# A helical minibinder against an HTH hxlR-type domain-containing protein

A tryptophan is the landmark of this site on the target, an HTH hxlR-type domain-containing protein. Its broad ring lies on a mostly helical surface, among nonpolar side chains, lysines and glutamates.

Target sequence: MYNMDNIIYDCPVEALSSLLGKKWVGVILWELQDKKMRFGELQRAVKGCSKKMLSQQLDLLIENNIITNDKKTINNSVESTYYLTESGLSLLEVMEKMICWSNSNISCDK

Starting binder, 75 residues: SNNMSEEEIMMSFFQIAAFAAQQGEEAMKEVMKALFELLKKYSDEELSKIFNKAMEAVKNGDFEKVKEILKEALQ

Modelled complex:
Amino acid sequence: MYNMDNIIYDCPVEALSSLLGKKWVGVILWELQDKKMRFGELQRAVKGCSKKMLSQQLDLLIENNIITNDKKTINNSVESTYYLTESGLSLLEVMEKMICWSNSNISCDK
Amino acid sequence: SNNMSEEEIMMSFFQIAAFAAQQGEEAMKEVMKALFELLKKYSDEELSKIFNKAMEAVKNGDFEKVKEILKEALQ
């Protein structure tokens, strides 16, 4: 569990729930599940997300060890490439299992 | 008038996906793919309109209508 914007989560499940309630987190996981992407490629893939917001979401995911950022300086330009860690890949699987579990175990009230 | 917060949008996302899961794992994955594409394509205001329609179909138990709504929004 990581310290994030001076917020310390006492429970790993609470931290997970906070991440899953952010739509750009889910979208970023989905986009990166099979490939590495540069910042600009992600920005084009998530058109409703400002550059500042995307940067903040990526920083959050890096701090939680969900994605990795590979930075290289090429011709006086920094290139940032992002991809899922093993934890990031497993988080997407957890999301799918949560959906399946709730369908099997939670009934609508009456 | 009908403004869903980001949290409410994601709640609807999971509810629609859970409804699709009742049809099977493959149906769930196809619907999840469509839902993520919608999240990428539309503003929160537009998503609210689309997801409200889809949620009405969910409440009616109409999976074919859910698929139609999502497909139309992605064309």
């Amino acid at each position: 569990m990581y310290n994030m914007d001076n917020i310390i989560y006492d429970c790993p499940v609470e931290a997970l729930s906070s991440l899953l309630g952010k739509k750009w987190v889910g979208v970023i996981l989905w986009e990166l599940q099979d490939k590495k992407m540069r910042f600009g490629e992600l920005q084009r893939a998530v058109k409703g997300c400002s550059k500042k917001m995307l940067s903040q979401q990526l920083d959050l995911l890096i701090e939680n060890n969900i994605i990795t950022n590979d930075k290289k300086t090429i011709n006086n330009s920094v290139e940032s490439t992002y991809y899922l860690t093993e934890s990031g890949l497993s988080l997407l699987e957890v999301m799918e299992k949560m959906i399946c579990w709730s369908n099997s175990n939670i009934s609508c009230d009456k | 008038s009908n403004n869903m917060s980001e949290e409410e949008i994601m709640m609807s996302f999971f509810q629609i996906a859970a409804f699709a899961a009742q049809q099977g794992e493959e149906a769930m994955k196809e619907v999840m793919k469509a839902l993520f594409e919608l999240l990428k394509k539309y503003s929160d205001e537009e998503l609210s309109k689309i997801f409200n329609k889809a949620m009405e179909a969910v409440k009616n138990g109409d999976f074919e209508k859910v698929k139609e709504i999502l497909k139309e929004a992605l064309q």

All structures and binding effects here come from computation, and none has been measured.

That tryptophan is the target's Trp30, which the binder meets with helix 2. Binder helix 1 runs from target Lys23 to Asn103, and helix 3 adds a salt bridge to the same lysine. Each round applies mutations to the baseline, the best binder so far.

## The helical face and its edges

Round 1 tries A17K+K40L. Binder Ala17, in helix 1, rests on target Ile99, while Lys40 of helix 2 lies against target Val27 and forms a salt bridge with Glu31. The variant ranks far worse, and the model cannot place it reliably. Crowding at position 17 and loss of the charge pair are both plausible causes.

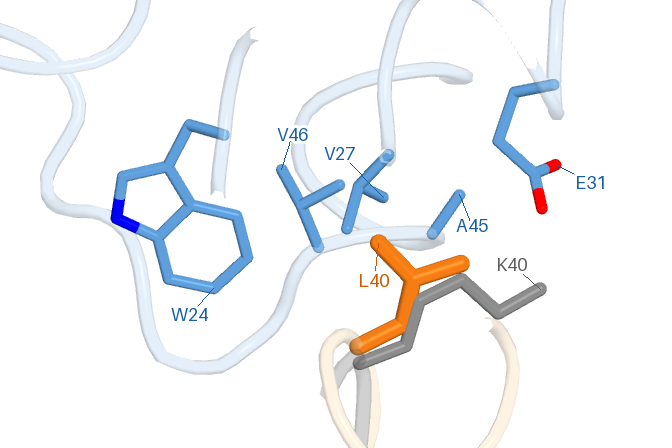
K40L is overlaid on the baseline pose near target Val27 and Glu31, with the old side chain gray, the new one orange and target residues blue. Only one of the repeated predictions is pictured each time, with dashes for its possible hydrogen bonds; only those that persist from model to model count as bonds in the text.

Round 2 combines M10W+Q22L+K33I+E37K. The binder's Met10 touches target Gly21 and Lys23, its Gln22 grazes Asn103, its Lys33 lies on Trp30, and its Glu37 sits near the like-charged Glu31. The set comes out behind in the prediction. The new tryptophan hydrogen-bonds to the target's Leu20 backbone, the leucine meets Asn103, the isoleucine keeps Trp30, and the like-charge pairing disappears. However, binder Glu6 loses its backbone hydrogen bond to target Lys23, and binder Ala21 leaves Asn103, which may outweigh those gains.

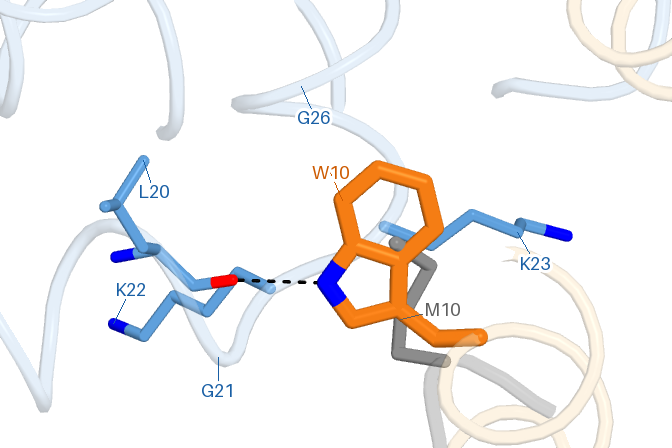
M10W is shown with target Leu20, Gly21, Lys22 and Lys23.

Round 3 makes F14N+A17G in helix 1, where the phenylalanine covers target Met95 and Ile99 and the alanine also touches Ile99. The pair scores below the baseline. No dependable pose emerges, but both mutations remove nonpolar surface facing a nonpolar patch, and glycine may also loosen the helix.

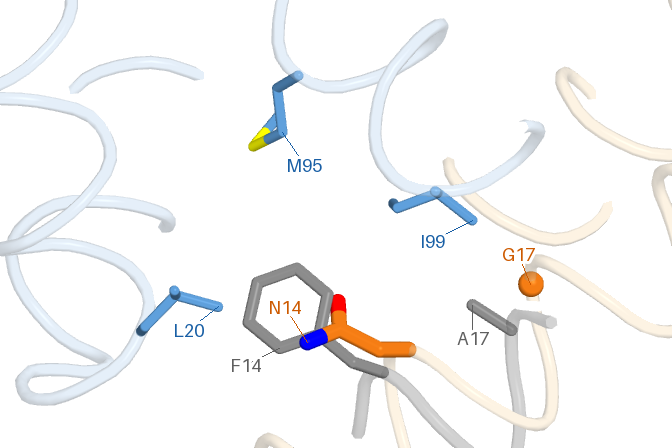
F14N+A17G appears beside target Leu20, Met95 and Ile99.

Round 4 brings A21S+K33Q+D44L+L47Y. The binder's Ala21 contacts target Asn103 and its Lys33 contacts Trp30. From helix 3, Asp44 pairs with target Lys23, which binder Leu47 only brushes. By the model, this variant is far less likely to bind, and its placement is uncertain. Replacing a salt-bridging aspartate with leucine is one possible cause.

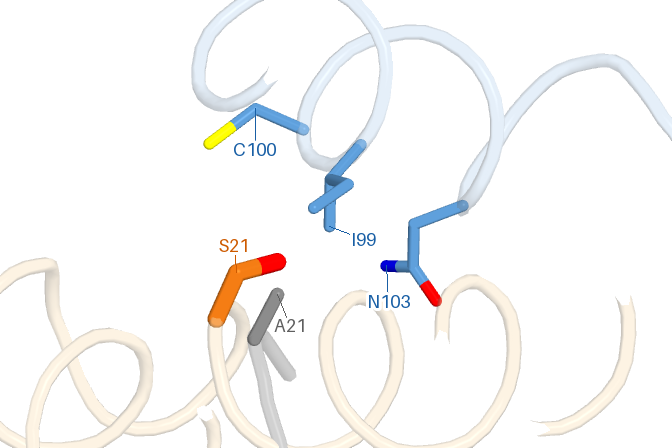
A21S is drawn with target Ile99, Cys100 and Asn103.

## Helix 2 and the target's glutamates

Round 5 changes helix 2 with A27E+K29R+K33R+L39I. The binder's Ala27 has no lasting target contact, its Lys29 just reaches Glu96, its Lys33 lies on Trp30, and its Leu39 meets Lys23 and Val27. This design ranks better and becomes the baseline. The new Arg29 forms a salt bridge with target Glu96, while binder Arg33 and Ile39 keep their predecessors' partners. Binder Glu27 stays off the target, and Ala21 eases away from target Asn103. The salt bridge is an appealing explanation, though no mutation is tested alone.

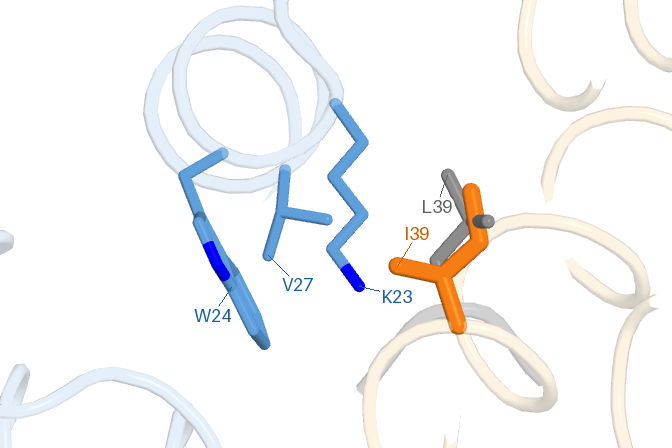
L39I is shown against target Lys23, Trp24 and Val27.

Round 6 tests M28K+R33K. Binder Met28 spans target Glu96, Ile99 and Cys100, and binder Arg33 rests on Trp30. The prediction is essentially level, so the baseline stays. The lysine at 33 still reaches Trp30. The one at 28 gives up Ile99 and Cys100 and pairs with Glu96, while binder Arg29 loses that pairing. One salt bridge seems simply to replace another.

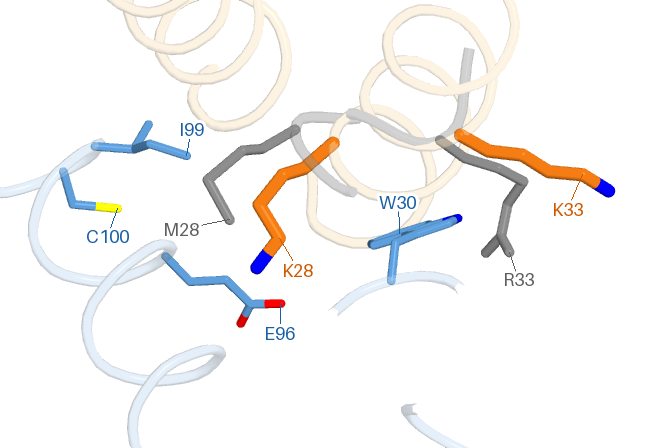
M28K+R33K appears with target Trp30, Glu96, Ile99 and Cys100.

Round 7 introduces A17V+K40R, replacing the alanine on target Ile99 and the lysine that joins target Val27 and Glu31. The variant scores far below the baseline and has no trustworthy pose. Both mutations preserve chemical character while adding bulk, so together with round 1 this suggests a tight fit at one or both positions.

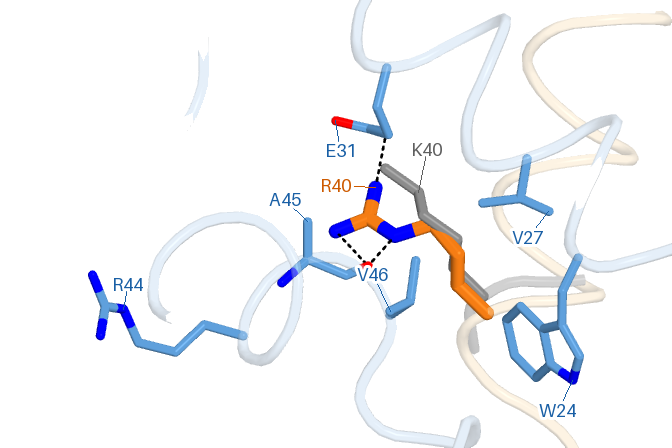
K40R is drawn among target Trp24, Val27, Glu31 and Val46.

## The target's Met95 patch and Lys23 region

Round 8 applies E7D+F14N+A21G+E37S. Binder Phe14 now nestles among target Leu20, Met95, Met98 and Ile99. The binder's Glu7 skims target Gly21, its Ala21 skims Ile99 and Asn103, and its Glu37 remains near Glu31. The result ranks far worse. Binder Asn14 retains only Ile99, and binder Gln22 loses Asn103, although the binder's Phe36 gains Met95. As in round 3, asparagine is probably too small and polar to cover the patch.

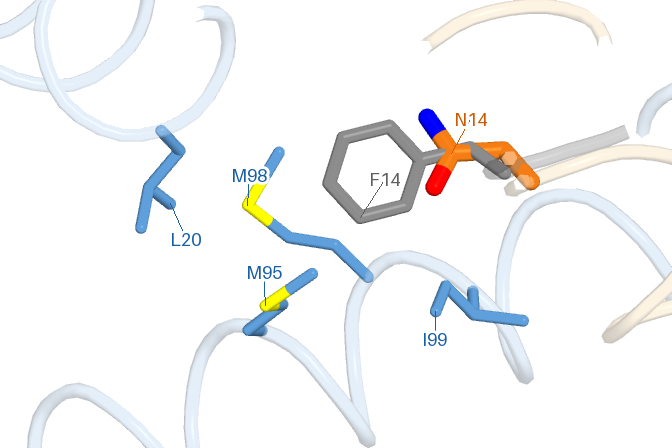
F14N is shown with target Leu20, Met95, Met98 and Ile99.

Round 9 makes E6L+E37D+I39K+D44N. Apart from Glu37, near target Glu31, these binder residues converge on target Lys23: Glu6 hydrogen-bonds to its backbone, Ile39 lies against it, and Asp44 pairs with its charge. The variant falls far behind in the prediction. Its pose is unresolved, but removing two acids and adding a positive charge beside a lysine would be expected to hurt.

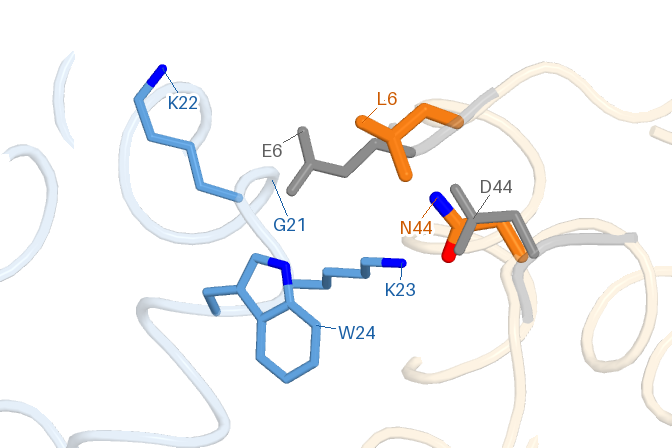
E6L+D44N is overlaid on the baseline pose near target Lys22 and Lys23.

Round 10 tries F14Y+M55L. The phenylalanine occupies the target's Met95 patch, while the methionine, in binder helix 3, makes no consistent target contact. The pair is computed to be favorable and is carried forward. Binder Tyr14 keeps the ring's contacts and adds a hydrogen bond to the backbone of target Leu20. Tyrosine seems well suited to a nonpolar patch with a backbone group at its rim, though M55L may contribute too.

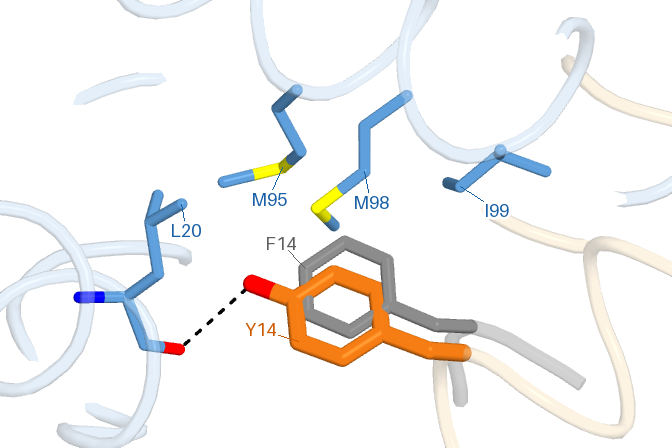
F14Y appears among target Leu20, Met95, Met98 and Ile99.

Round 11 pairs E6Y+D44E. Binder Glu6 lies along target Lys22 and Lys23, bonding to the latter's backbone, and binder Asp44 supplies the salt bridge to Lys23. The model finds binding far less likely and settles on no clear pose. Position 44 keeps its charge, so the cause may be its extra length, the bulky ring at position 6, or both.

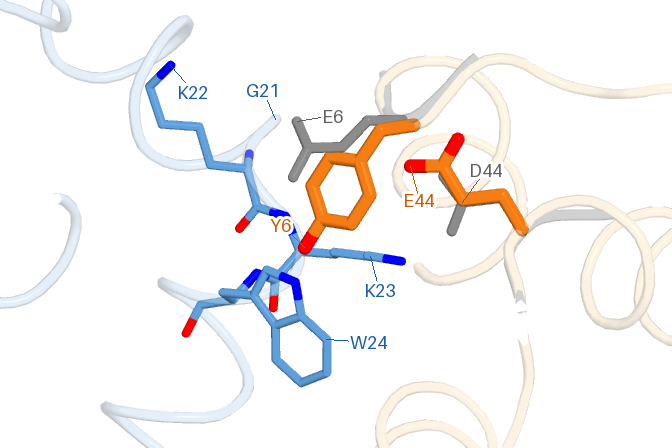
E6Y+D44E is superimposed on the baseline pose beside target Lys22 and Lys23.

Round 12 restores two starting residues with Y14F+I39L. The tyrosine bonds to target Leu20 and covers the patch, and the isoleucine touches target Lys23 and Val27. This combination scores far below the baseline. Binder Phe14 lacks the hydrogen bond and holds only Met95 and Ile99. Binder Leu39 keeps the same partners, but neighboring Lys40 loses target Val46. This supports a role for the hydroxyl without separating it from side-chain shape at 39.

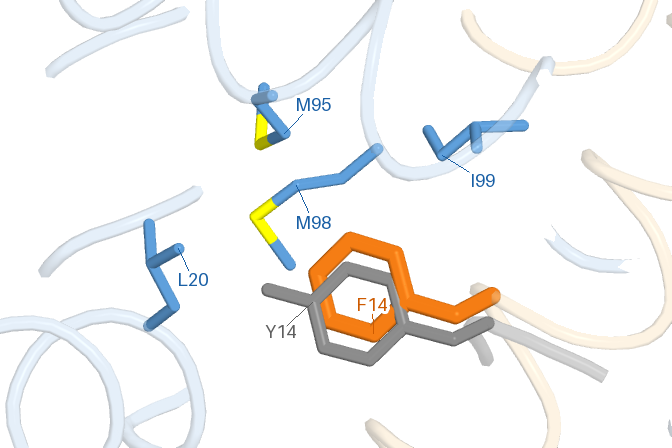
Y14F is drawn beside target Leu20, Met95, Met98 and Ile99.

Round 13 introduces E6R+E7Q+M10F+F36R. The three helix 1 residues line the target from Gly21 to Lys23, and binder Phe36 sits over target Gly26, Val27 and Trp30. The set is computed to be strongly unfavorable, with no reliable placement. Arginine at 36 would put a charge on a nonpolar surface, and arginine at 6 would face two lysines, so either could be responsible.

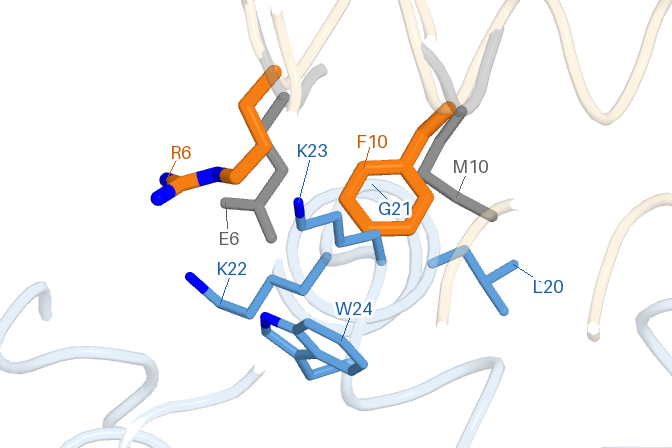
E6R+M10F is overlaid on the baseline pose along target Leu20 through Trp24.

Round 14 tests Y14W+R29K. Binder Tyr14 holds the patch and the target's Leu20 backbone. Binder Arg29 by now touches target Trp30, hydrogen-bonds to Gln33 and pairs with Glu96. The variant ranks far worse. The new tryptophan loses the backbone bond and Met98, the lysine only grazes Trp30 and Glu96, and binder Glu25 now sits near that same acid. Apparently a larger ring cannot replace the hydroxyl, or lysine cannot match arginine's reach, or both.

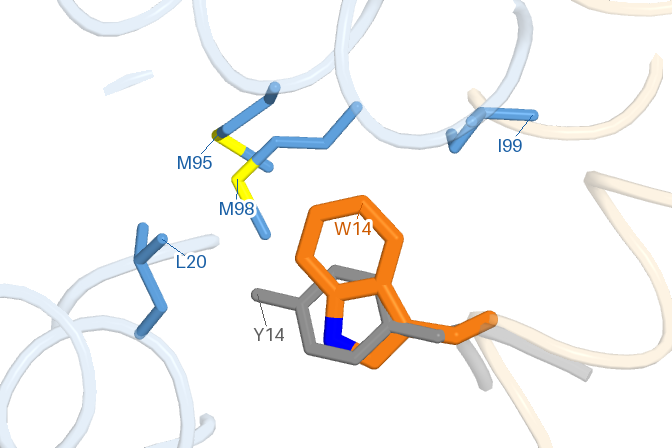
Y14W is shown against target Leu20, Met95, Met98 and Ile99.

Round 15 combines E6S+E7Q+Y14E+A21Y. The binder's Glu6 engages target Lys22 and Lys23, and its Tyr14 fills the patch. Its Glu7 lightly touches Gly21, as its Ala21 does Ile99 and Asn103. The design comes out behind in the prediction. The serine and glutamine hydrogen-bond to the target backbone, and the new tyrosine meets target Cys100 and Asn103, but binder Glu14 keeps only Ile99. Contacts at the edges probably fail to compensate for a charge at the nonpolar patch.

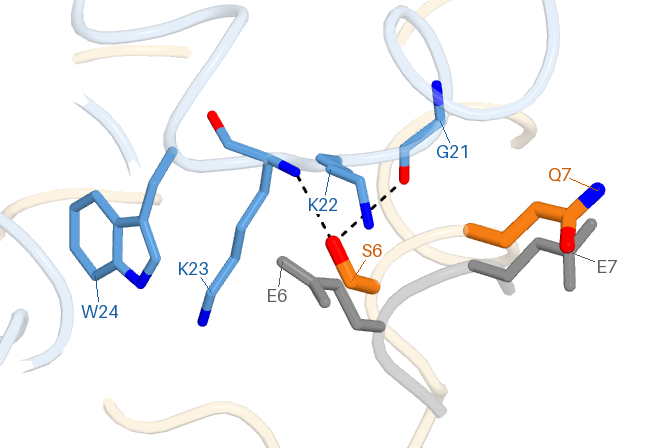
E6S+E7Q appears with target Gly21, Lys22 and Lys23.

## The start and middle of helix 2

Round 16 makes Q23N+E25K, where binder helix 1 gives way to helix 2. Neither original residue has a persistent target contact. The variant scores above the baseline and replaces it. Binder Asn23 stays off the target, and Lys25 only brushes target Glu96. A positive charge near that acid may help, but the contacts alone do not explain the gain.

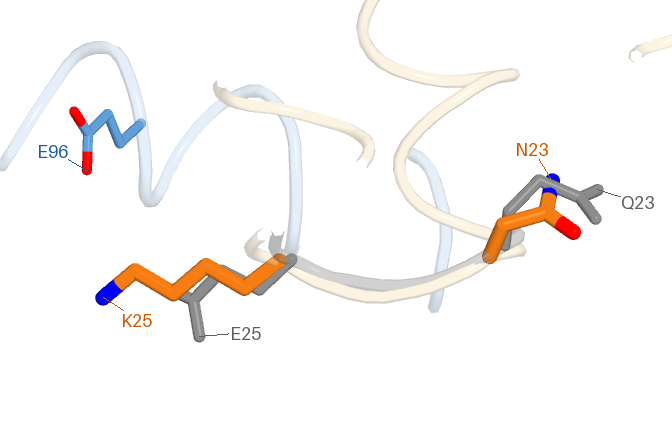
Q23N+E25K is drawn with target Glu96.

Round 17 applies E7L+M10Y+A18R+F36Y. The binder's Glu7 skims target Gly21, its Met10 lies on Gly21 and Lys23, its Ala18 grazes Ile99, Ser102 and Asn103, and its Phe36 covers Gly26, Val27 and Trp30. By the model, the variant is far less likely to bind. With no dependable pose, crowding by the larger side chains at 10, 18 or 36 is only a guess.

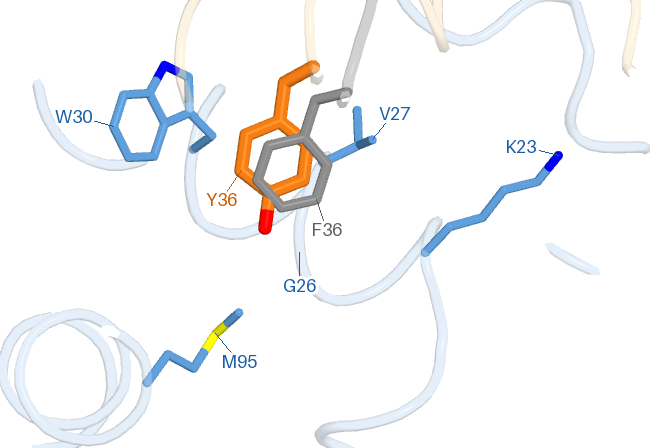
F36Y is shown among target Gly26, Val27, Trp30 and Met95.

## The whole interface

The best design comes from round 16 and carries F14Y+Q23N+E25K+A27E+K29R+K33R+L39I+M55L. It ranks far better than the start, and its interface is predicted with confidence.

Final sequence: SNNMSEEEIMMSFYQIAAFAAQNGKEEMREVMRALFELIKKYSDEELSKIFNKALEAVKNGDFEKVKEILKEALQ

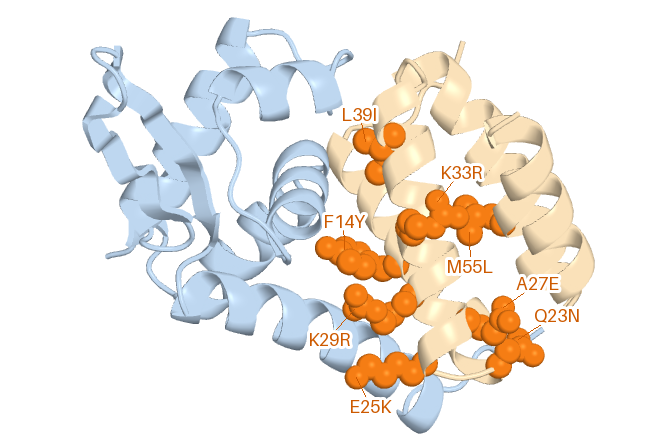
The final complex shows the target in pale blue and the binder in pale orange, with side chains that differ from the start as orange spheres.

The predictions favor a nonpolar center. Binder position 14 does best with tyrosine, which covers target Leu20, Met95, Met98 and Ile99 while bonding to the backbone. The binder's Phe36 lies over target Gly26, Val27 and Trp30, and its small Ala17 and flexible Met28 and Met32 surround Ile99.

Around that center, they favor complementary charges: binder Arg29 toward target Glu96, Lys40 toward target Glu31, and Glu6 and Asp44 around target Lys23, which binder Met10 and Ile39 also flank.

They disfavor designs that put a small polar or charged residue at 14, enlarge 17 or 36, or disturb the acids around target Lys23. Because mutations always came in groups, each preference is an inference. In these predictions, even conservative swaps can be costly, and new edge contacts offer little when established ones are lost.